# Side-chain replacements in a nanobody against a cytochrome c biogenesis protein

The starting design is a 125-residue nanobody that lays its three complementarity-determining regions (CDRs) across strands and neighbouring loops of its target. That target is annotated as cytochrome c biogenesis protein, transmembrane region, and the sequence used may represent a single domain. All structures and binding outcomes described here are computational predictions, and none comes from an assay.

Target sequence: MKKYIFLLLVFIGLGAQAQIHEPVKWSASIEKISNTEAYLVATATIEKGWHLYSQDVPDGGPVATSFEFDTSSKKFKLIGETEEGEGHVVDDKIFEMKIKYFDNKAVFKQKIKFPPNLKIKITGGVAFMVCDDANCLPPTTEELEFSL

Starting design: EVQLVESGGRLVRTGGSLRLSCAASGYTFGLYVMGWFRQAPGKEREVVAAIRSLFNTTWYADSVKGRFTISRDNAKNTVYLQMNSLKPEDTAVYYCARSRRSLDGYTGTEDYLYWGQGTQVTVSS

The predicted pose of the binder on its target:
Amino acid sequence: MKKYIFLLLVFIGLGAQAQIHEPVKWSASIEKISNTEAYLVATATIEKGWHLYSQDVPDGGPVATSFEFDTSSKKFKLIGETEEGEGHVVDDKIFEMKIKYFDNKAVFKQKIKFPPNLKIKITGGVAFMVCDDANCLPPTTEELEFSL
Amino acid sequence: EVQLVESGGRLVRTGGSLRLSCAASGYTFGLYVMGWFRQAPGKEREVVAAIRSLFNTTWYADSVKGRFTISRDNAKNTVYLQMNSLKPEDTAVYYCARSRRSLDGYTGTEDYLYWGQGTQVTVSS
Repeated sequence: MKKYIFLLLVFIGLGAQAQIHEPVKWSASIEKISNTEAYLVATATIEKGWHLYSQDVPDGGPVATSFEFDTSSKKFKLIGETEEGEGHVVDDKIFEMKIKYFDNKAVFKQKIKFPPNLKIKITGGVAFMVCDDANCLPPTTEELEFSL
Repeated sequence: EVQLVESGGRLVRTGGSLRLSCAASGYTFGLYVMGWFRQAPGKEREVVAAIRSLFNTTWYADSVKGRFTISRDNAKNTVYLQMNSLKPEDTAVYYCARSRRSLDGYTGTEDYLYWGQGTQVTVSS
């Protein structure tokens, strides 16, 4: 993206920029518990004024955050559901229901179990939707990569 | 609320082919596992095939591997089960199911939250 934007600016000479608005940035990390257990940690950094929704959203509400992890290697197992933080529960004016959302930062943790000394890259994905006080962006997905 | 409606079940001869469809409604965008299950009379409901929403990962029961193919059309919110080389032992009510969210397991009924009402497949000798 920056290469193409830079090339475009050179040709146009105006300083104007084409920009995709991405009010959420995702990062992936590992929180090791033991030689055989860890959390896959997905962290959303959320732009001021924007809300990311809980994994538990009533039917008819915004698109809930959801995760998928590639277990096709069969070298590790997911344990339980993906955990989330407390968030904020509000009477949402756009959707007219009680909804849990996050602002600023949201941390999601998926526990895994694996053999001792495993070294592997784990691919995951997150589907999510974000809204400000008036408008929502289309729901989308982001690929995540975890290095165990 | 999520609703799943199966269709396409009918009577076919041994060796025949049949395609089942599962249409989802009330469904919002998300990452889920979709599964096909079947239940023959007097038997427990068993998983036949599963497909993930993001990765190109499918799973098949040994009894159908090589004969059945699960696929998905996200634009139509529809999951398919193509059944070839049908045998009398494939006779069952076939159910479509959707997981709540990401899963370690996808073979047990407990891994799935939403279920269709089923479609009857009968394979004659």

Numbering runs sequentially along each chain and follows no antibody scheme. In CDR1, F29 rests against target V63, A127 and P139 to T141, while L31 spans the target strands carrying S66 to E68 and G125 to A127. CDR2 gathers around target E68, with backbone hydrogen bonds from binder S53, L54 and F55. CDR3 reaches into the target's loops, where binder R100 pairs with D56, R101 pairs with E81, and D104 hydrogen-bonds to the backbone of L78.

Each variant is compared with the reference, the best design up to that point, which is initially the starting design.

## S102D

Binder S102, in CDR3, lies against target E68. The predicted effect of S102D on binding is strongly negative. No reliable pose emerges, plausibly because aspartate needs more room than serine and brings a negative charge close to the target's glutamate.

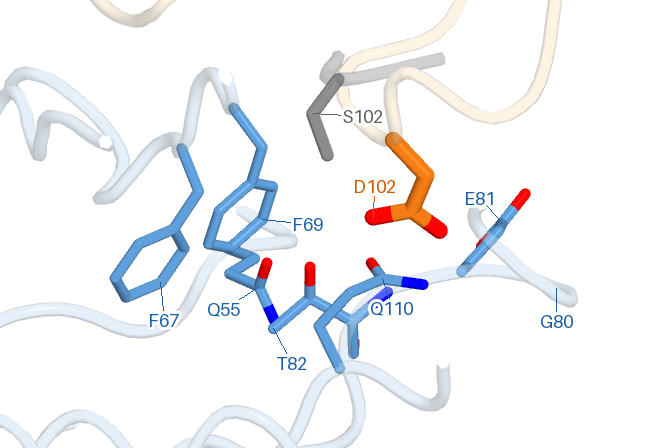
S102D superposed on the reference pose near target Q55, F67, F69 and E81, with the old side chain gray, the new one orange and target residues blue. Only one of the repeated predictions is pictured each time, with dashes for its possible hydrogen bonds; the text goes by what most predictions agree on, which may be fewer bonds.

## R52Y

In CDR2, binder R52 also contacts target E68. Judged against the reference, the R52Y variant's modelled hold on the target is far looser. The complex cannot be placed with confidence, and a rigid aromatic ring may fit poorly where the flexible arginine can adapt.

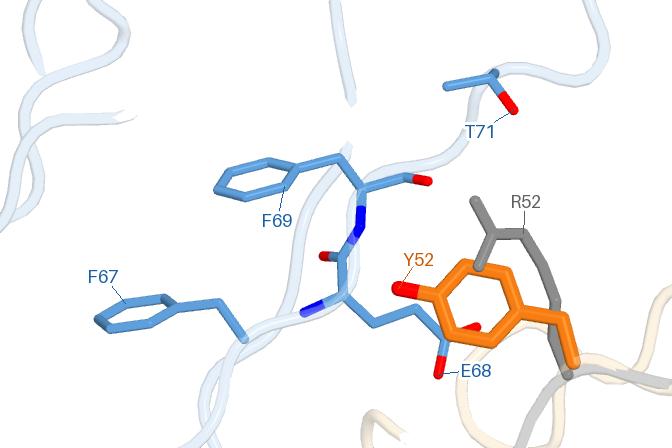
R52Y superposed on the reference pose, with target F67, E68, F69 and T71.

## S53R

Binder S53 hydrogen-bonds to target E68 through both backbone and side chain. The computed consequence of S53R is greatly weakened binding, with no dependable pose. Although arginine complements glutamate in charge, its bulk probably prevents the close approach that the CDR2 backbone needs.

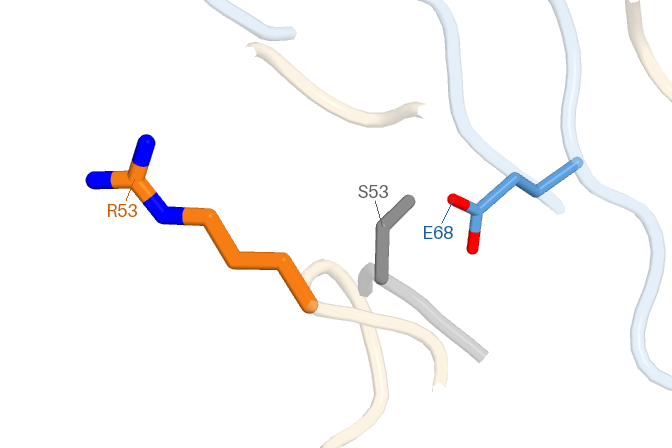
S53R shown with target E68.

## L103T

Binder L103, in CDR3, only grazes target L78. As a variant of the reference, L103T is predicted to be a stronger binder, and it is carried forward. The threonine settles against target F67 and F69, which suggests that a shorter side chain lets this part of the loop sit closer to the strand.

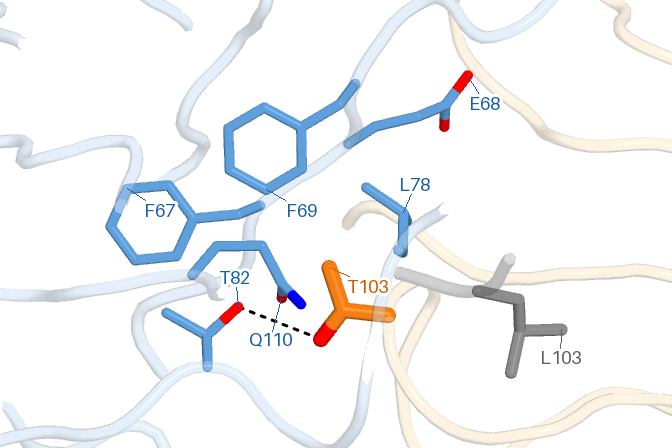
L103T among target residues including F67, E68, F69 and L78.

## R101L

In the new reference, binder R101 lies against target Q55 and forms salt bridges with D56 and E81. Modelled with the target, the R101L variant appears a much weaker binder and finds no convincing pose. Leucine cannot pair with either carboxylate, so the loss probably reflects the value of a positive charge between these acidic loops.

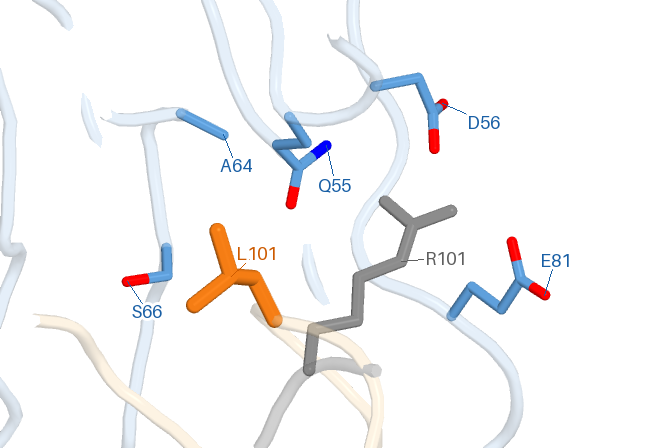
R101L superposed on the reference pose, with target Q55, D56 and E81 among the residues drawn.

## F55G

Binder F55 covers target E68, F69, D70, T123 and G124, and its backbone hydrogen-bonds to E68. The expected effect of F55G on binding is sharply negative, and the pose becomes uncertain. Glycine could in principle keep the backbone bond, but it gives up the ring's broad contact and probably makes CDR2 more flexible.

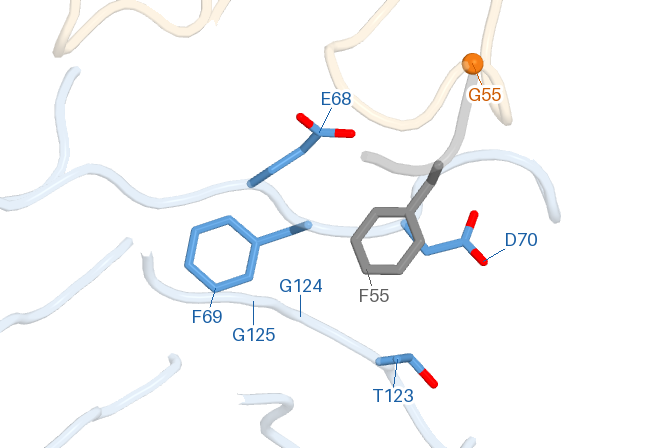
F55G superposed on the reference pose, with target E68 to D70 and T123 to G125.

## S102V

Binder S102 now hydrogen-bonds to target E68 as well as resting on it. Against the reference, the S102V variant's predicted hold is much looser, and no trustworthy pose is found. Valine lacks the hydroxyl and adds a branch, so either lost hydrogen bonding or crowding could be responsible.

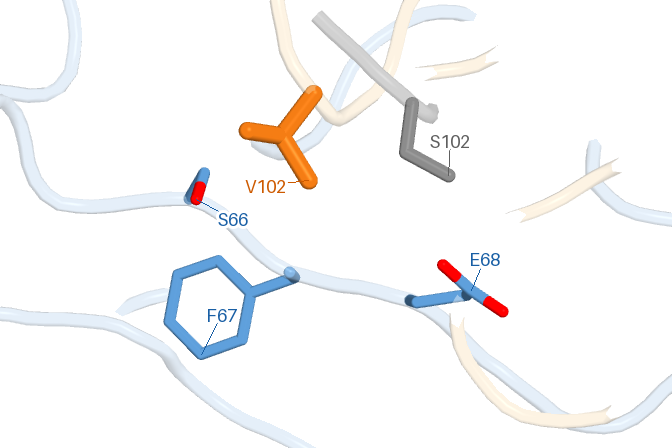
S102V superposed on the reference pose, with target S66, F67 and E68.

## V33P

Binder V33, in CDR1, makes no consistent contact with the target. The modelled consequence of V33P is severely weakened binding, without a reliable pose. Contacts do not explain this result, though proline removes a backbone amide hydrogen and restricts the chain, which could distort the base of CDR1.

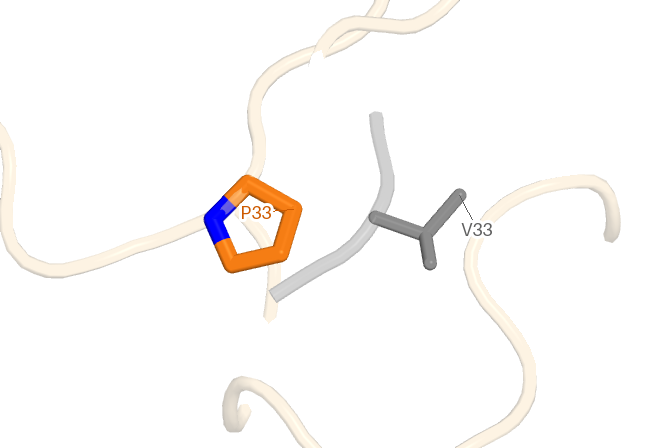
V33P, with no target residue near enough to draw.

## S102K

This replacement exchanges binder S102, with its hydrogen bond to target E68, for lysine. S102K is computed to be a far weaker binder than the reference, again with no settled pose. Since acidic, nonpolar and basic replacements all fare badly, the site seems to depend on serine's small size and hydroxyl more than on charge.

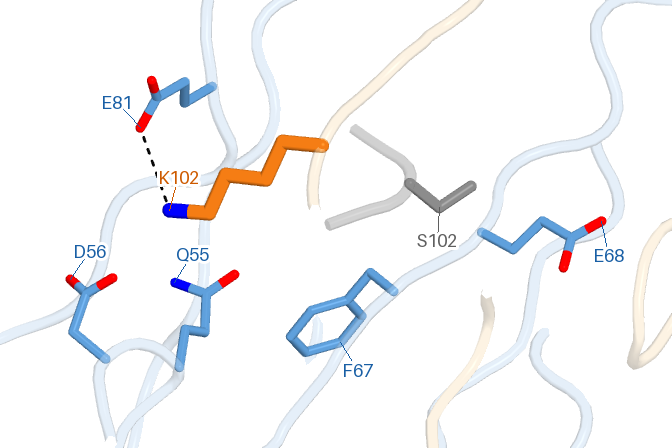
S102K with target Q55, D56, F67, E68 and E81.

## G105D

Binder G105, in CDR3, has no persistent target contact. Modelled in the complex, the G105D variant appears a stronger binder, and the replacement joins L103T in the reference.

The aspartate makes no lasting contact either, but binder L31 gains contact with target G125, and binder R52 gains a hydrogen bond to the backbone of target F69. The benefit is presumably indirect, perhaps because replacing glycine narrows the range of shapes that CDR3 can adopt.

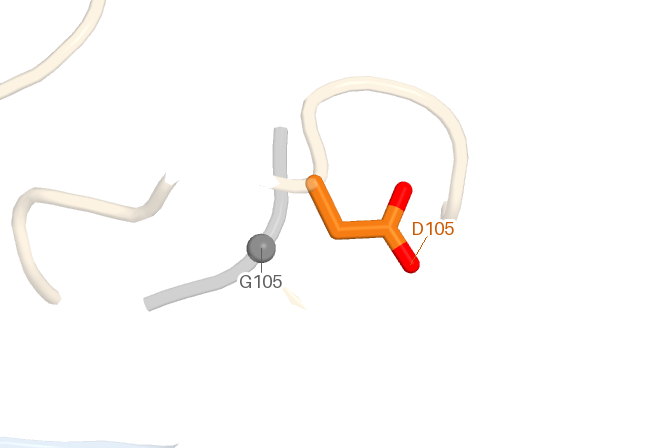
G105D, with no target residue within drawing distance.

## R52T

Binder R52 at this stage touches target E68 and hydrogen-bonds to T71 and the backbone of F69. The predicted effect of R52T on binding is positive, so it is retained alongside L103T + G105D.

Threonine gives up the bonds to F69 and T71, but stays against E68 and hydrogen-bonds to it. Binder L31 also gains contact with target T141. A compact hydroxyl side chain may serve the glutamate at a lower cost in mobility than a long arginine, and without the bulk of tyrosine.

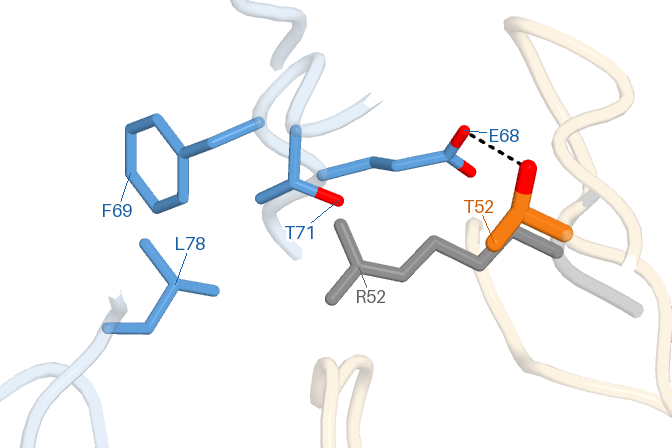
R52T with target E68, F69, T71 and L78.

## G30N

Binder G30 lightly brushes target S66 and A127. Judged against the reference, the G30N variant's computed hold is far looser. The asparagine finds no regular partner, binder L31 loses target G125 and T141, and binder Y32 loses target S66. Glycine may permit a backbone shape that seats its CDR1 neighbours.

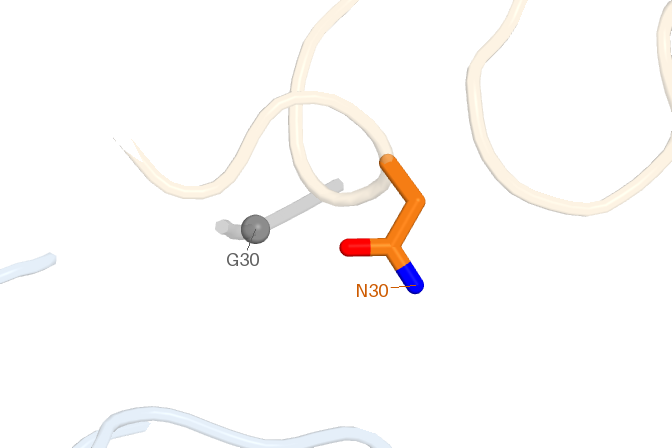
G30N with the reference binder superposed on the variant's pose and no target residue close enough to draw.

## F55D

Here aspartate replaces binder F55, which spans target E68 to D70, T123 and G124. The predicted consequence of F55D is much weaker binding, with no credible pose. As with glycine, loss of the aromatic surface is the likely cause, possibly compounded by repulsion from E68 and D70.

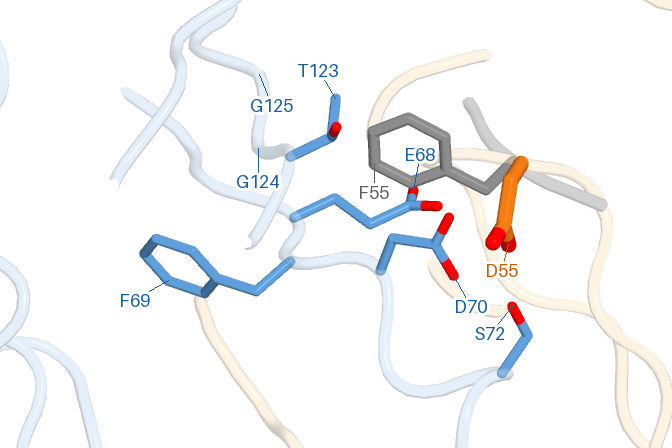
F55D superposed on the reference pose, with target residues including E68, F69, D70 and T123.

## L31P

Binder L31 contacts target S66 to E68, G125 to A127 and T141, and its backbone hydrogen-bonds to S66. As a variant of the reference, L31P is expected to be a far weaker binder.

Proline touches only S66, and the backbone bond disappears, consistent with its lack of an amide hydrogen. Binder L54 gains contact with target G125, but binder Y32 leaves S66, S53 loses its backbone bond to target E68, and R101 loses its bond to the backbone of target T82. The disturbance thus seems to spread through all three CDRs.

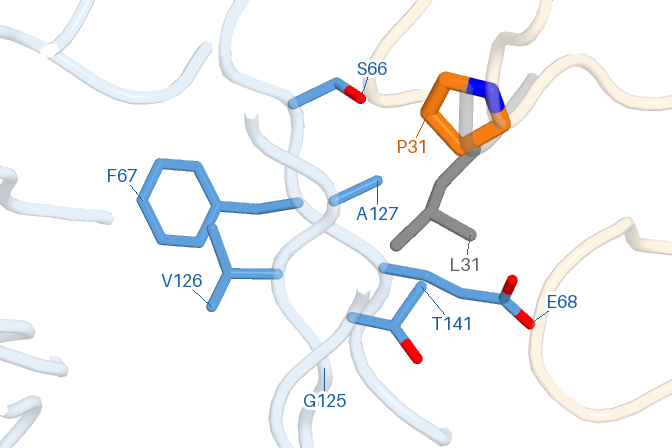
L31P with target S66 to E68, G125 to A127 and T141.

## L31I

The same binder leucine, bonded to target S66 and reaching across to G125 and T141, is replaced by its isomer. Modelled with the target, the L31I variant appears a much weaker binder.

Isoleucine keeps much of the packing but loses G125, T141 and the backbone bond to S66. Binder L54 again picks up target G125, while binder Y32, R100 and R101 lose their links to target S66, E81 and T82, respectively. Branching next to the backbone probably alters how the residue sits, so hydrophobicity alone seems insufficient.

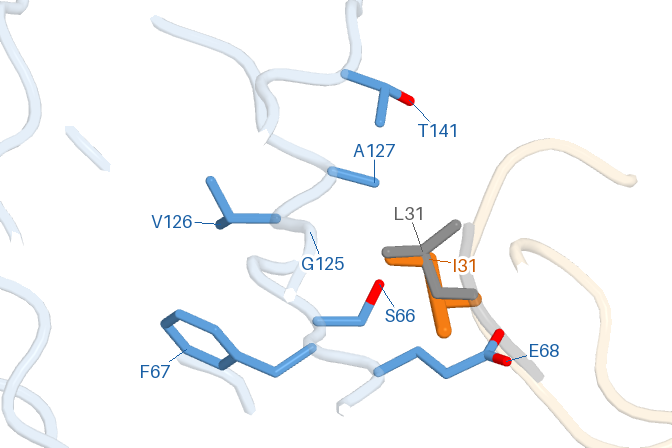
L31I with target residues including S66, F67, G125, A127 and T141.

## T52D

Binder T52 rests on target E68 and hydrogen-bonds to it. The computed effect of T52D on binding is strongly negative, and no pose is well supported. Aspartate is similar in size to threonine, but it replaces a hydrogen-bond donor with a carboxylate that probably repels E68.

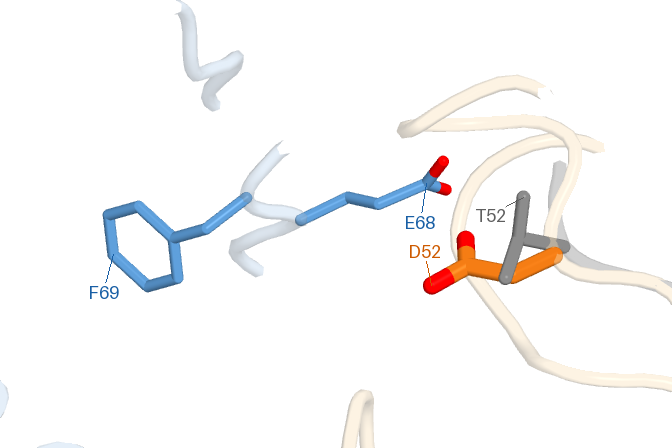
T52D superposed on the reference pose, with target E68 and F69.

## Y27T

Binder Y27, in CDR1, leans on G60 in a target loop. Relative to the reference, the Y27T variant's predicted hold is far looser.

Threonine makes no sustained contact, the pose shifts, and binder F29 loses target V63, A127 and P139. New contacts from binder L54, R100 and R101 to target G125, D59 and the Q55 backbone, respectively, do not compensate. The tyrosine may brace the orientation in which F29 meets its hydrophobic patch.

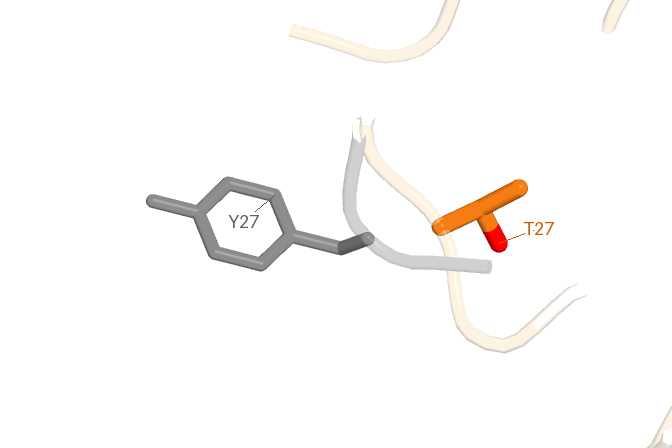
Y27T with the reference binder superposed on the variant's pose and no target residue near enough to show.

## L103T + G105D + R52T

The best design of the series carries L103T + G105D + R52T. It is predicted to bind far better than the starting design, and its interface is modelled with confidence.

Final design: EVQLVESGGRLVRTGGSLRLSCAASGYTFGLYVMGWFRQAPGKEREVVAAITSLFNTTWYADSVKGRFTISRDNAKNTVYLQMNSLKPEDTAVYYCARSRRSTDDYTGTEDYLYWGQGTQVTVSS

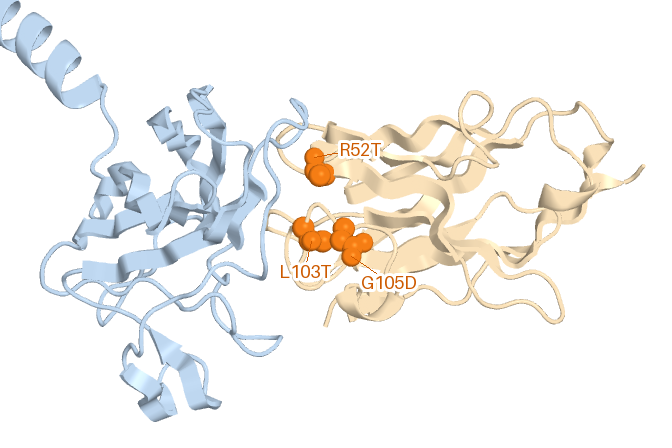
The whole final complex, with the target pale blue, the binder pale orange and the side chains of R52T, L103T and G105D as orange spheres.

## What the target wants from a binder

The predictions favor a close fit along target S66 to F69, centred on E68. The backbone of binder residues 53 to 55 hydrogen-bonds to E68, and small hydroxyl side chains suit its surroundings: threonine at binder position 52 and serine at 53 and 102. Aspartate at 52 or 102 is disfavored, as are tyrosine at 52 and valine at 102. Opposite charge is no shortcut, since the basic residue examined at each of these three positions ranks below the small hydroxyl one.

Packing is carried by binder F29, L31 and F55. The models favor leucine over isoleucine or proline at 31 and the aromatic ring over glycine or aspartate at 55, whereas the role of F29 is inferred from its contacts. Positive charge is favored at binder position 101, where arginine bridges target D56 and E81, and threonine is preferred to leucine at 103, beside target F67 and F69.

Binder positions with little direct contact also matter. The predictions favor aspartate over glycine at 105, and they favor keeping Y27, G30 and V33, which probably hold CDR1 in the shape that fits the target.